Mutational analysis of a minibinder against a Streptomycetaceae protein

The target was a CO dehydrogenase flavoprotein C-terminal domain-containing protein from Streptomycetaceae. Its binding site was largely helical and mixed nonpolar side chains with lysines and arginines.

Target sequence: MDQDAVMRAKVLLLGANRRVVRGPRGLSAYRVLTGVNPEVYGSKLVKVLVEAGRSPRVAELPQARVALLEEAVAVARGLSPANPYRARMLALAVAALDEEQGASETS

Starting 85-residue minibinder: MLLVARIAAAAGARARALLSILNRVENRRARRRVREAERGRERDVDEEDEEPEWVRSVKRLFIAFYRIYRYARRILSFLRSILGA

Predicted starting complex, target first:
């Protein structure tokens, strides 16, 4: 992982306070940081990915929504069983993906 | 030219050192969260961790040196572009 990209992502998150940073900026930063420290950042990445699937940017793009939600599930599955957020984040991501795919089946 | 390069190198080195400190703090916090979960403490993903004042100071310094480093690199890149033309 590029050390400069890691520093840039950290500055973005620290400048935005301790809260979860949502939207494209947060998503970009959490992807970088989850790559080097998934146990610290992966749960936030899952949360932001699920929320990105509800974004107007992908409102007309079901393939993009599914891709974001599949990424969220993969990140959550990759978390250590000892990670205190794993179960809730996995349940969140799976429920969102099932909802997206179930809507297709009922149409 | 030489002064800007020395500023970039110094600021970059300081930013990297502070990043190393912050990474160690983050890892200790992650281990603490595991222990708290084992004792039944339920936490939200965005719940604030307790943070000593020195950690807040390290964060502020890291941001400051990273910004100095970035600006110095931009100036250096521009100067090299002019002198290389």
């Amino acid at each position: 992982m590029d050390q400069d990209a890691v520093m840039r992502a950290k500055v973005l998150l620290l400048g935005a306070n301790r809260r979860v940073v949502r939207g494209p900026r947060g998503l970009s930063a959490y992807r970088v940081l989850t790559g080097v420290n998934p146990e610290v950042y992966g749960s936030k990445l899952v949360k932001v990915l699920v929320e990105a699937g509800r974004s107007p940017r992908v409102a007309e793009l079901p393939q993009a929504r599914v891709a974001l939600l599949e990424e969220a599930v993969a990140v959550a599955r990759g978390l250590s069983p000892a990670n205190p957020y794993r179960a809730r984040m996995l349940a969140l991501a799976v429920a969102a993906l099932d909802e997206e795919q179930g809507a297709s089946e009922t149409s | 030219m030489l002064l800007v390069a020395r500023i970039a190198a110094a600021a970059g080195a300081r930013a990297r050192a502070l990043l190393s400190i912050l990474n160690r703090v983050e890892n200790r916090r992650a281990r603490r969260r595991v222990r708290e979960a084992e004792r039944g403490r339920e936490r939200d993903v965005d719940e604030e961790d307790e943070e000593p004042e020195w950690v807040r100071s390290v964060k502020r310094l890291f941001i400051a040196f990273y910004r100095i480093y970035r600006y110095a690199r931009r100036i250096l890149s521009f100067l090299r572009s002019i002198l290389g033309a």

The binder met this site with two helices and the loop between them. On helix 2, F62, I63 and Y66 covered a nonpolar strip formed by target M7, V11 and L14. On helix 1, L19, N23 and E26 gathered around target K10, while loop residue V45 rested against target S43, K44, Y85 and M89.

All structures were computed, and every statement about binding is a prediction drawn from a modeled interface, not a measurement. Each step mutated the best design so far, called the template. Residues belong to the binder unless assigned to the target.

Step 1. A5E+R33Q, both in helix 1, was predicted to strengthen binding and became the template. Position 5 had no lasting contact with the target in either form. R33 had lain against target Y85, whereas Q33 only grazed target P84 and Y85, and R73 lost its salt bridge to target D4. These contacts do not explain the gain, although a less positive binder may suit so basic a site.

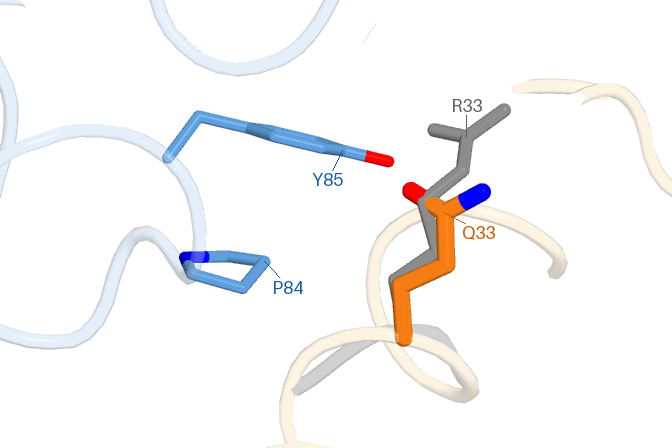
R33Q beside target P84 and Y85, with the old side chain in gray, the new one in orange and target residues in blue. Throughout, dashed lines are the polar contacts of just the one model drawn; the discussion ignores those that don't recur across predictions.

Step 2. F62Q+Y66M, in helix 2, made the design far less likely to bind, by the model. F62 had covered target M7, K10, V11 and L14, and Y66 had met target M7, R8 and V11. The variant could not be placed reliably on the target, suggesting that the nonpolar strip needed at least one of these broad aromatic faces.

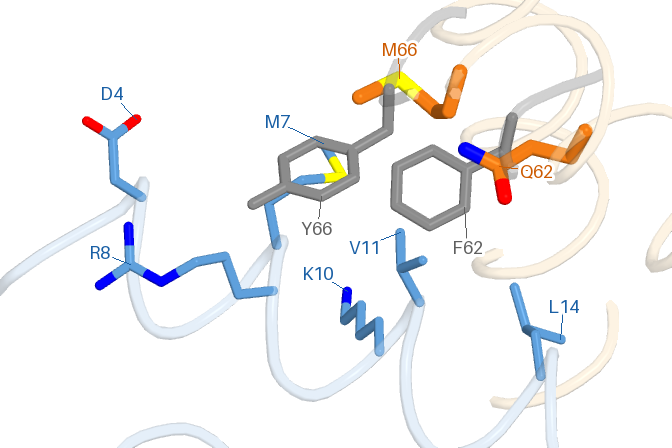
F62Q+Y66M with target D4, M7, R8, K10, V11 and L14.

Step 3. The loop mutation E42P was expected to hurt and was set aside. Although E42 had paired with target R88 in the starting design, it had no steady partner in the template, and proline found none. R73 regained its salt bridge to target D4. The contacts leave the loss unexplained; proline may have restricted the loop backbone unfavorably.

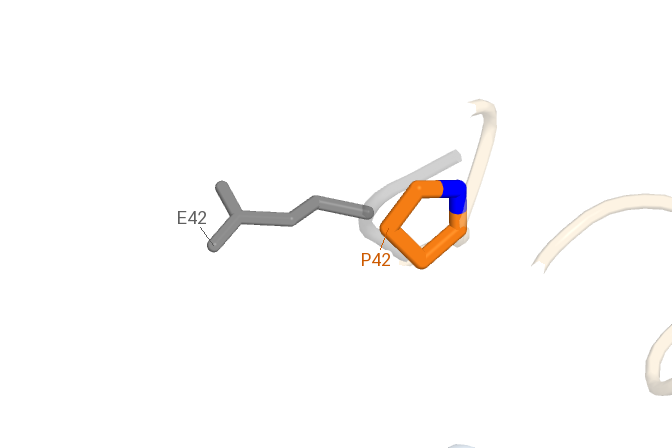
E42P, with no target residue near enough to be drawn.

Step 4. M1V+E48D was predicted to weaken binding greatly. Position 1, at the amino terminus, had no stable target contact before or after. In the loop, E48 had rested against target R19, which the shorter aspartate scarcely reached. Reduced reach may have mattered, since the charge was conserved, but an effect of M1V could not be excluded.

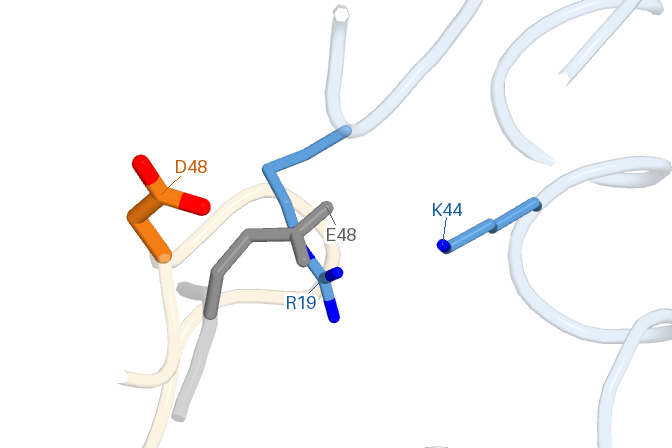
E48D near target R19 and K44.

Step 5. With L19M+F62W, modeled binding became much less likely. L19 on helix 1 had leaned on target K10, and F62 on helix 2 had covered that lysine and the adjoining strip. No dependable bound arrangement emerged for the variant. Tryptophan may have been too bulky for the space, though the flexible methionine could also have contributed.

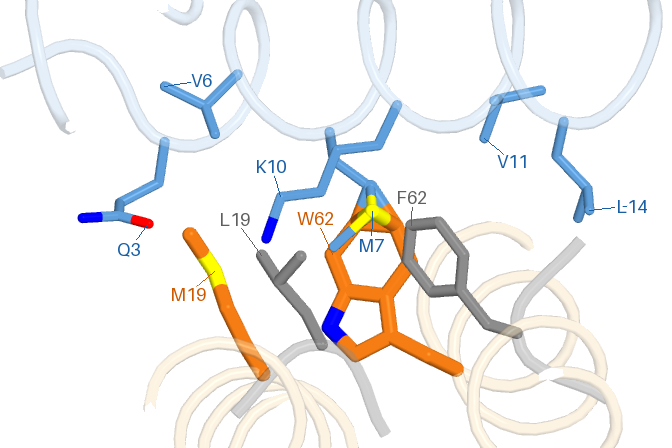
L19M+F62W with target Q3, V6, M7, K10, V11 and L14.

Step 6. R43E+F62A was expected to hurt severely. In the loop, E43 stayed against target Y85 but lacked the backbone hydrogen bond that had linked R43 to target R88. Alanine reduced the broad footprint of F62 to a marginal touch on target L14. N23 and E26 also lost their polar bonds to target K10, so removing the ring may have loosened the neighboring helix, although the mutations were not separated.

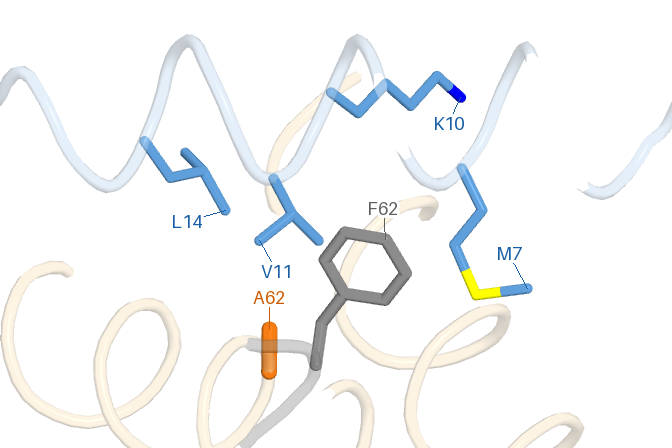
F62A against target M7, K10, V11 and L14.

Step 7. A30Y, in helix 1, was predicted to strengthen binding and was carried forward with A5E+R33Q. Alanine had hardly reached target V40, whereas tyrosine lay against target E39, V40 and N83. Y69 also gained contact with target D4. The large ring probably filled space left vacant between two segments of the target.

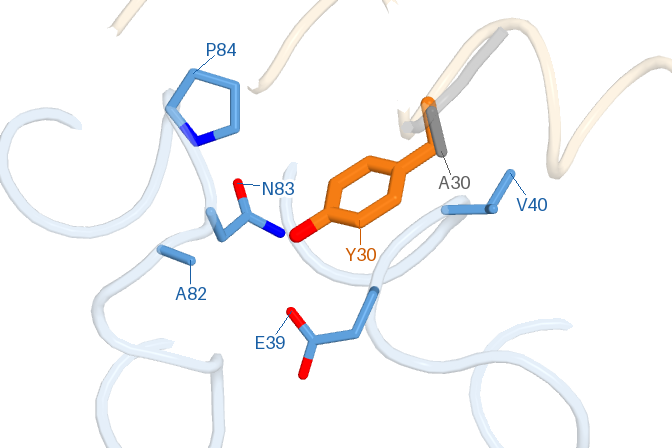
A30Y among target E39, V40, A82, N83 and P84.

Step 8. R16K, in helix 1, left predicted binding about the same, and the template was retained. Arginine had touched target Q3 and M7, of which lysine kept only M7. Elsewhere, E26 gained contact with target V40, and Y69 lost its hydrogen bond and packing with target D4. The guanidinium group therefore seemed dispensable.

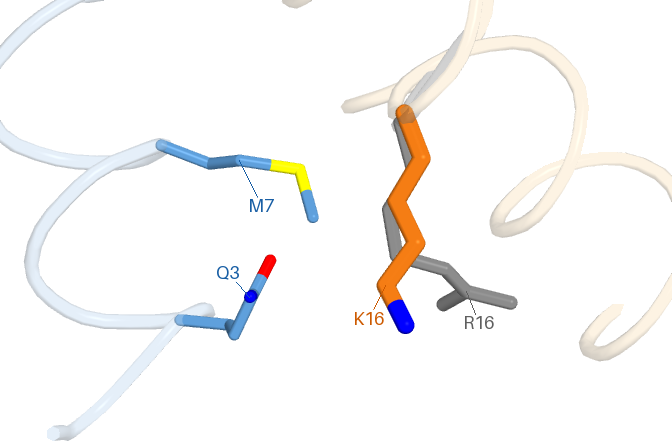
R16K beside target Q3 and M7.

Step 9. R16L was expected neither to help nor to hurt and was not adopted. Leucine likewise kept target M7 and gave up target Q3, while the hydrogen bond to target D4 passed from Y69 to Y66. Position 16 apparently needed no positive charge, perhaps because arginine, lysine and leucine all offer methionine a stretch of hydrocarbon.

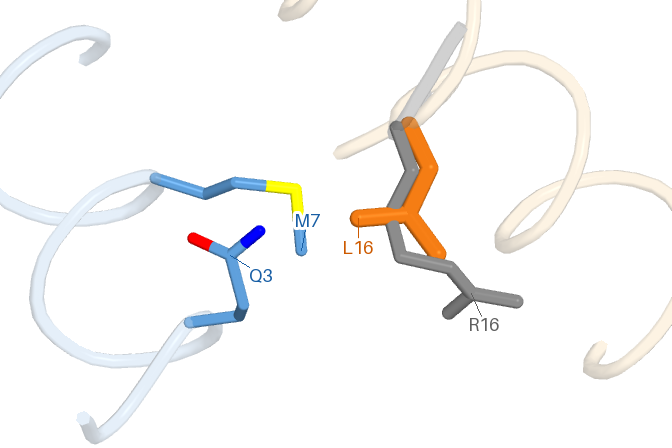
R16L beside target Q3 and M7.

Step 10. By the model, Y30E made binding far less likely. The ring's contacts with target E39, V40 and N83 disappeared, and glutamate merely brushed target Y85. A new salt bridge between D44 and target K47 did not compensate. Lost packing was the likely cause, possibly compounded by placing a negative charge near target E39.

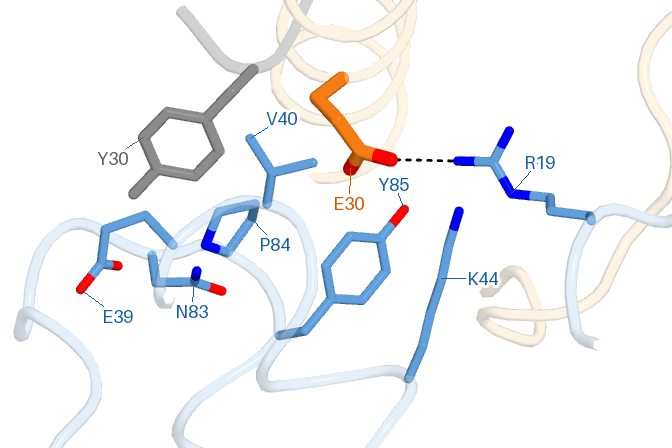
Y30E with nearby target residues, including E39, V40, N83 and Y85.

Step 11. E48Q made no appreciable difference to predicted binding, so glutamate stayed in the loop. Glutamine lay along target R19 as glutamate had, and E26 picked up a contact with target V40. This mutation preserved length and removed charge, the reverse of E48D in step 4, which tentatively suggested that reach mattered more here.

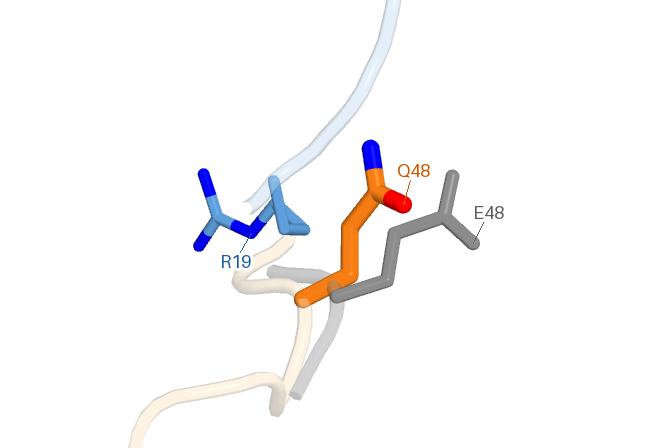
E48Q next to target R19.

Step 12. N23H+Y66R, with one mutation in each helix, was predicted to weaken binding substantially. Histidine did not keep the hydrogen bond from N23 to target K10. R66 still met target M7, but lost the tyrosine's packing with target R8 and V11 and brought its positive charge close to that arginine. R43 also parted from target Y85, and Y69 from target D4. Repulsion, poorer packing and lost hydrogen bonds could each have played a part.

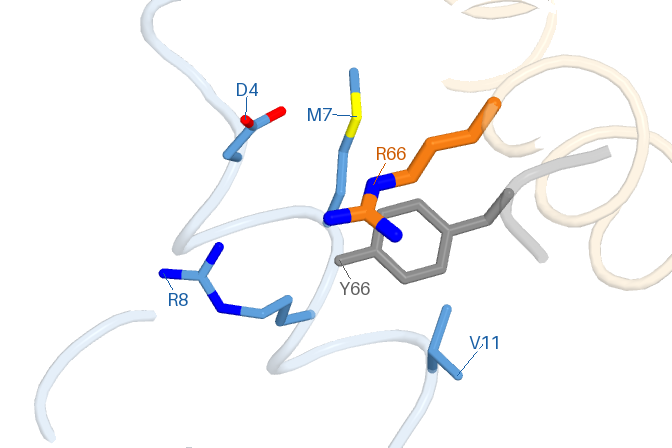
Y66R with target D4, M7, R8 and V11.

Step 13. After R70K, in helix 2, the design was about as likely to bind, by the model, and the template stood. Lysine formed a salt bridge with target D4 but, like arginine, sat close to the positive target R8. Y69 lost its hold on target D4, while E26 gained contact with target V40. The gains and losses may simply have canceled.

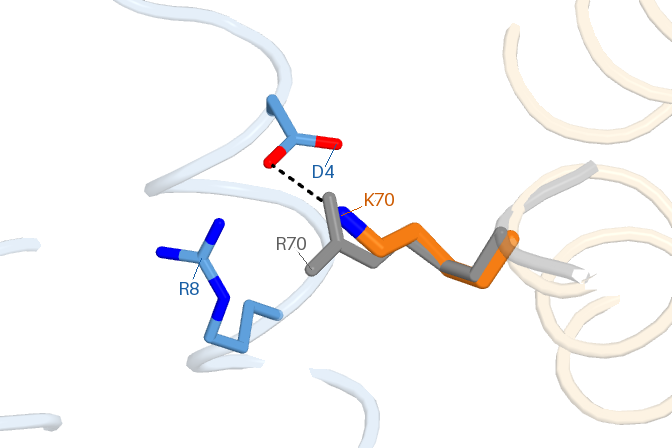
R70K near target D4 and R8.

Step 14. L22R+E47N was expected to hurt badly. L22 on helix 1 had only skimmed target L14, and E47 in the loop had only skimmed target R19, yet the variant had no trustworthy placement. Such faint contacts do not account for the result. Both mutations made the binder more positive, which may have been unfavorable near the target's basic residues.

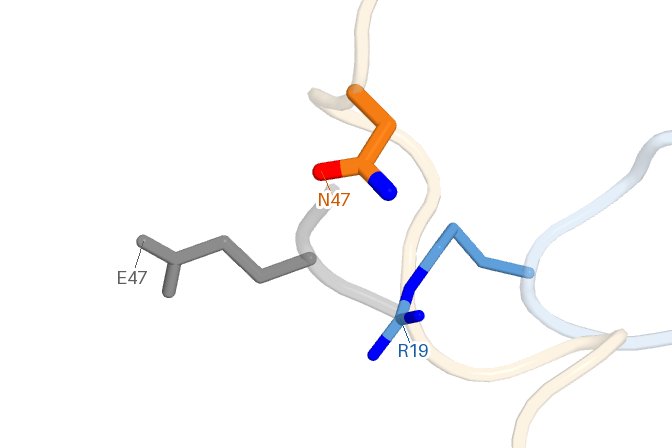
E47N near target R19, with the variant superimposed on the earlier design's pose.

Step 15. Y30R+V45S was predicted to weaken binding sharply. R30 retained target E39 and V40 but lost target N83. V45 had nestled among target S43, K44, K47, Y85 and M89, of which serine kept only Y85. Nearby, R43 released target Y85 and R88, and D46 lost its salt bridge to target R22. A small polar side chain probably anchored the loop poorly, although the loss of Y30 may have shared the blame.

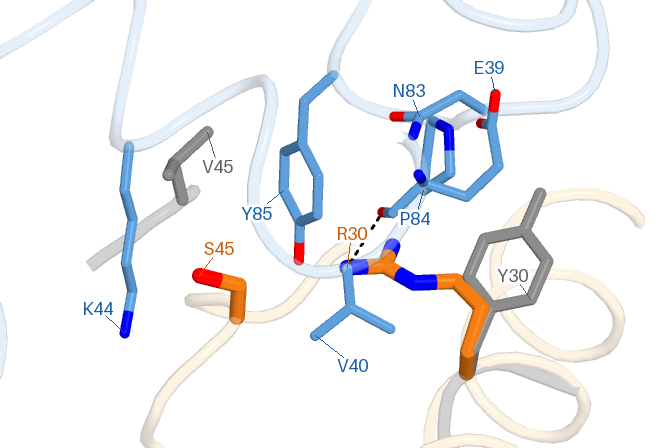
Y30R+V45S with target E39, V40, K44, N83, P84 and Y85, the old binder being overlaid on the new pose.

Step 16. L19F+E26D, both in helix 1, was expected to help and entered the template. Phenylalanine kept the leucine's contact with target K10 and extended to target V6 and M7. Aspartate preserved the salt bridge to target K10 and the hydrogen bond to target Y41, though it no longer packed against that ring. Y66 gained hydrogen bonds to the side chain and backbone of target D4 as Y69 lost its own bond there; N23 lost its hydrogen bond to target K10, and Y30 its contact with target V40. Wider nonpolar coverage plausibly outweighed these losses, but neither mutation was tested alone.

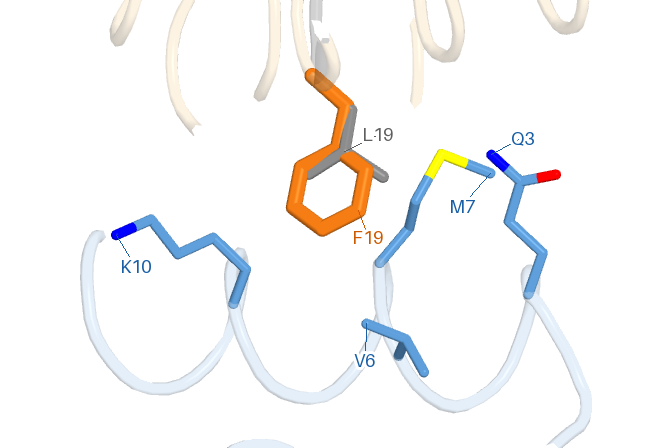
L19F against target Q3, V6, M7 and K10.

Step 17. F19V+I63Q lowered the modeled likelihood of binding. Valine reached target M7 and K10 but not V6, and Q63 on helix 2 kept target L14 but not V11. E48 lost a salt bridge to target R19 and Y66 its hydrogen bonds to target D4, although helix 1 recovered contacts with target K10 and V40. Both mutations thinned the nonpolar packing, a reasonable explanation for the decline.

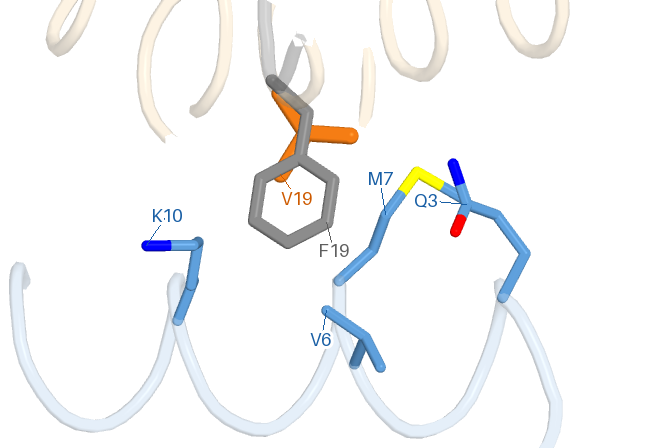
F19V against target Q3, V6, M7 and K10.

Step 18. E42Q+R70D left predicted binding essentially unchanged and was not kept. E42 had made only glancing contact with target R88, while R70 had formed a salt bridge with target D4 close to the like charge of target R8. Neither replacement engaged the target steadily. Y69 regained a hydrogen bond to target D4 as Y66 lost part of its grip there. Removing an attraction and a repulsion together may have had little net effect.

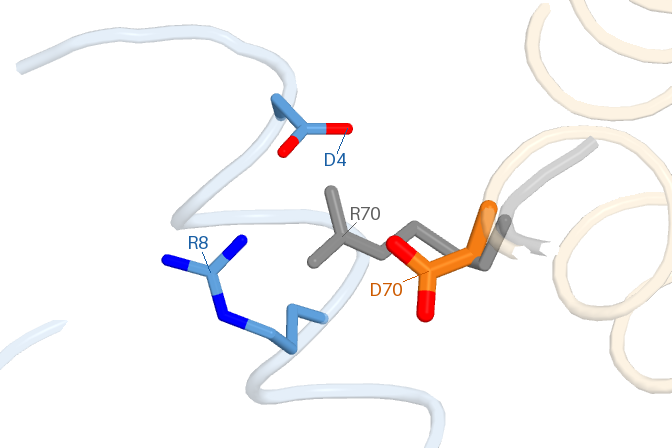
R70D near target D4 and R8.

Step 19. L22K+V45A was far less likely to bind than the template, by the model. L22 had been at the fringe of target L14, whereas V45 had been well seated among target S43, K44, K47, Y85 and M89. The variant could not be positioned with confidence. Alanine may have underfilled that patch, or a positive charge at position 22 may have been disruptive, echoing steps 15 and 14 respectively.

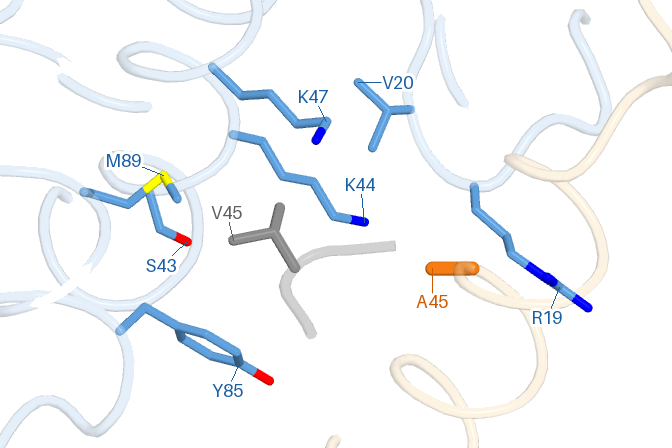
V45A with target residues including S43, K44, K47, Y85 and M89, the variant being superimposed on the earlier design's pose.

The best design overall came from step 16 and carried A5E+L19F+E26D+A30Y+R33Q. It was predicted to be far more likely to bind than the starting design, and its interface was modeled with confidence.

Final sequence: MLLVERIAAAAGARARALFSILNRVDNRRYRRQVREAERGRERDVDEEDEEPEWVRSVKRLFIAFYRIYRYARRILSFLRSILGA

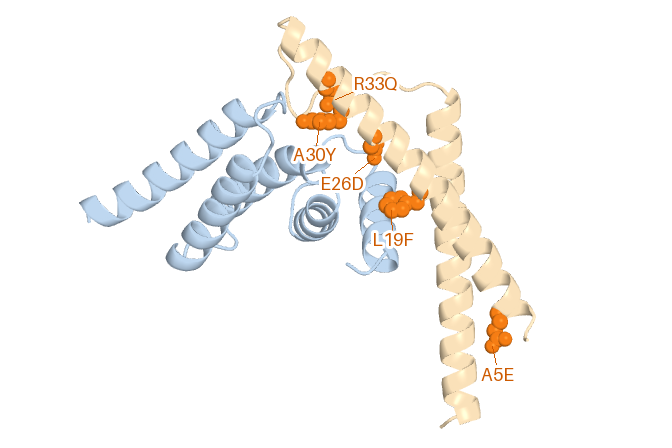
The whole final complex, with the target in pale blue, the binder in pale orange and side chains that differ from the start as orange spheres.

Taken together, the predictions favored broad nonpolar coverage of target V6, M7, V11 and L14, supplied by aromatic F19, F62 and Y66 and aliphatic I63. Beside this cluster, an acid at position 26 paired with target K10 and Y41. Tyrosine at position 30, against target E39 and N83, had the clearest individual support. In the loop, the favored design placed valine at 45 against target Y85 and M89, flanked by R43 at target Y85 and R88 and by D46 at target R22 and K47. A side chain of glutamate's length at 48 reached target R19. Positions 16 and 70 tolerated the replacements tried, even changes of charge.

The predictions argued against glutamate at 30 and proline at 42. On the weaker evidence of paired mutations, they also disfavored replacing F62 with a smaller, polar or bulkier residue, removing the ring at 66, shrinking 19, 45 or 48, making 63 polar, and placing a positive charge at 22.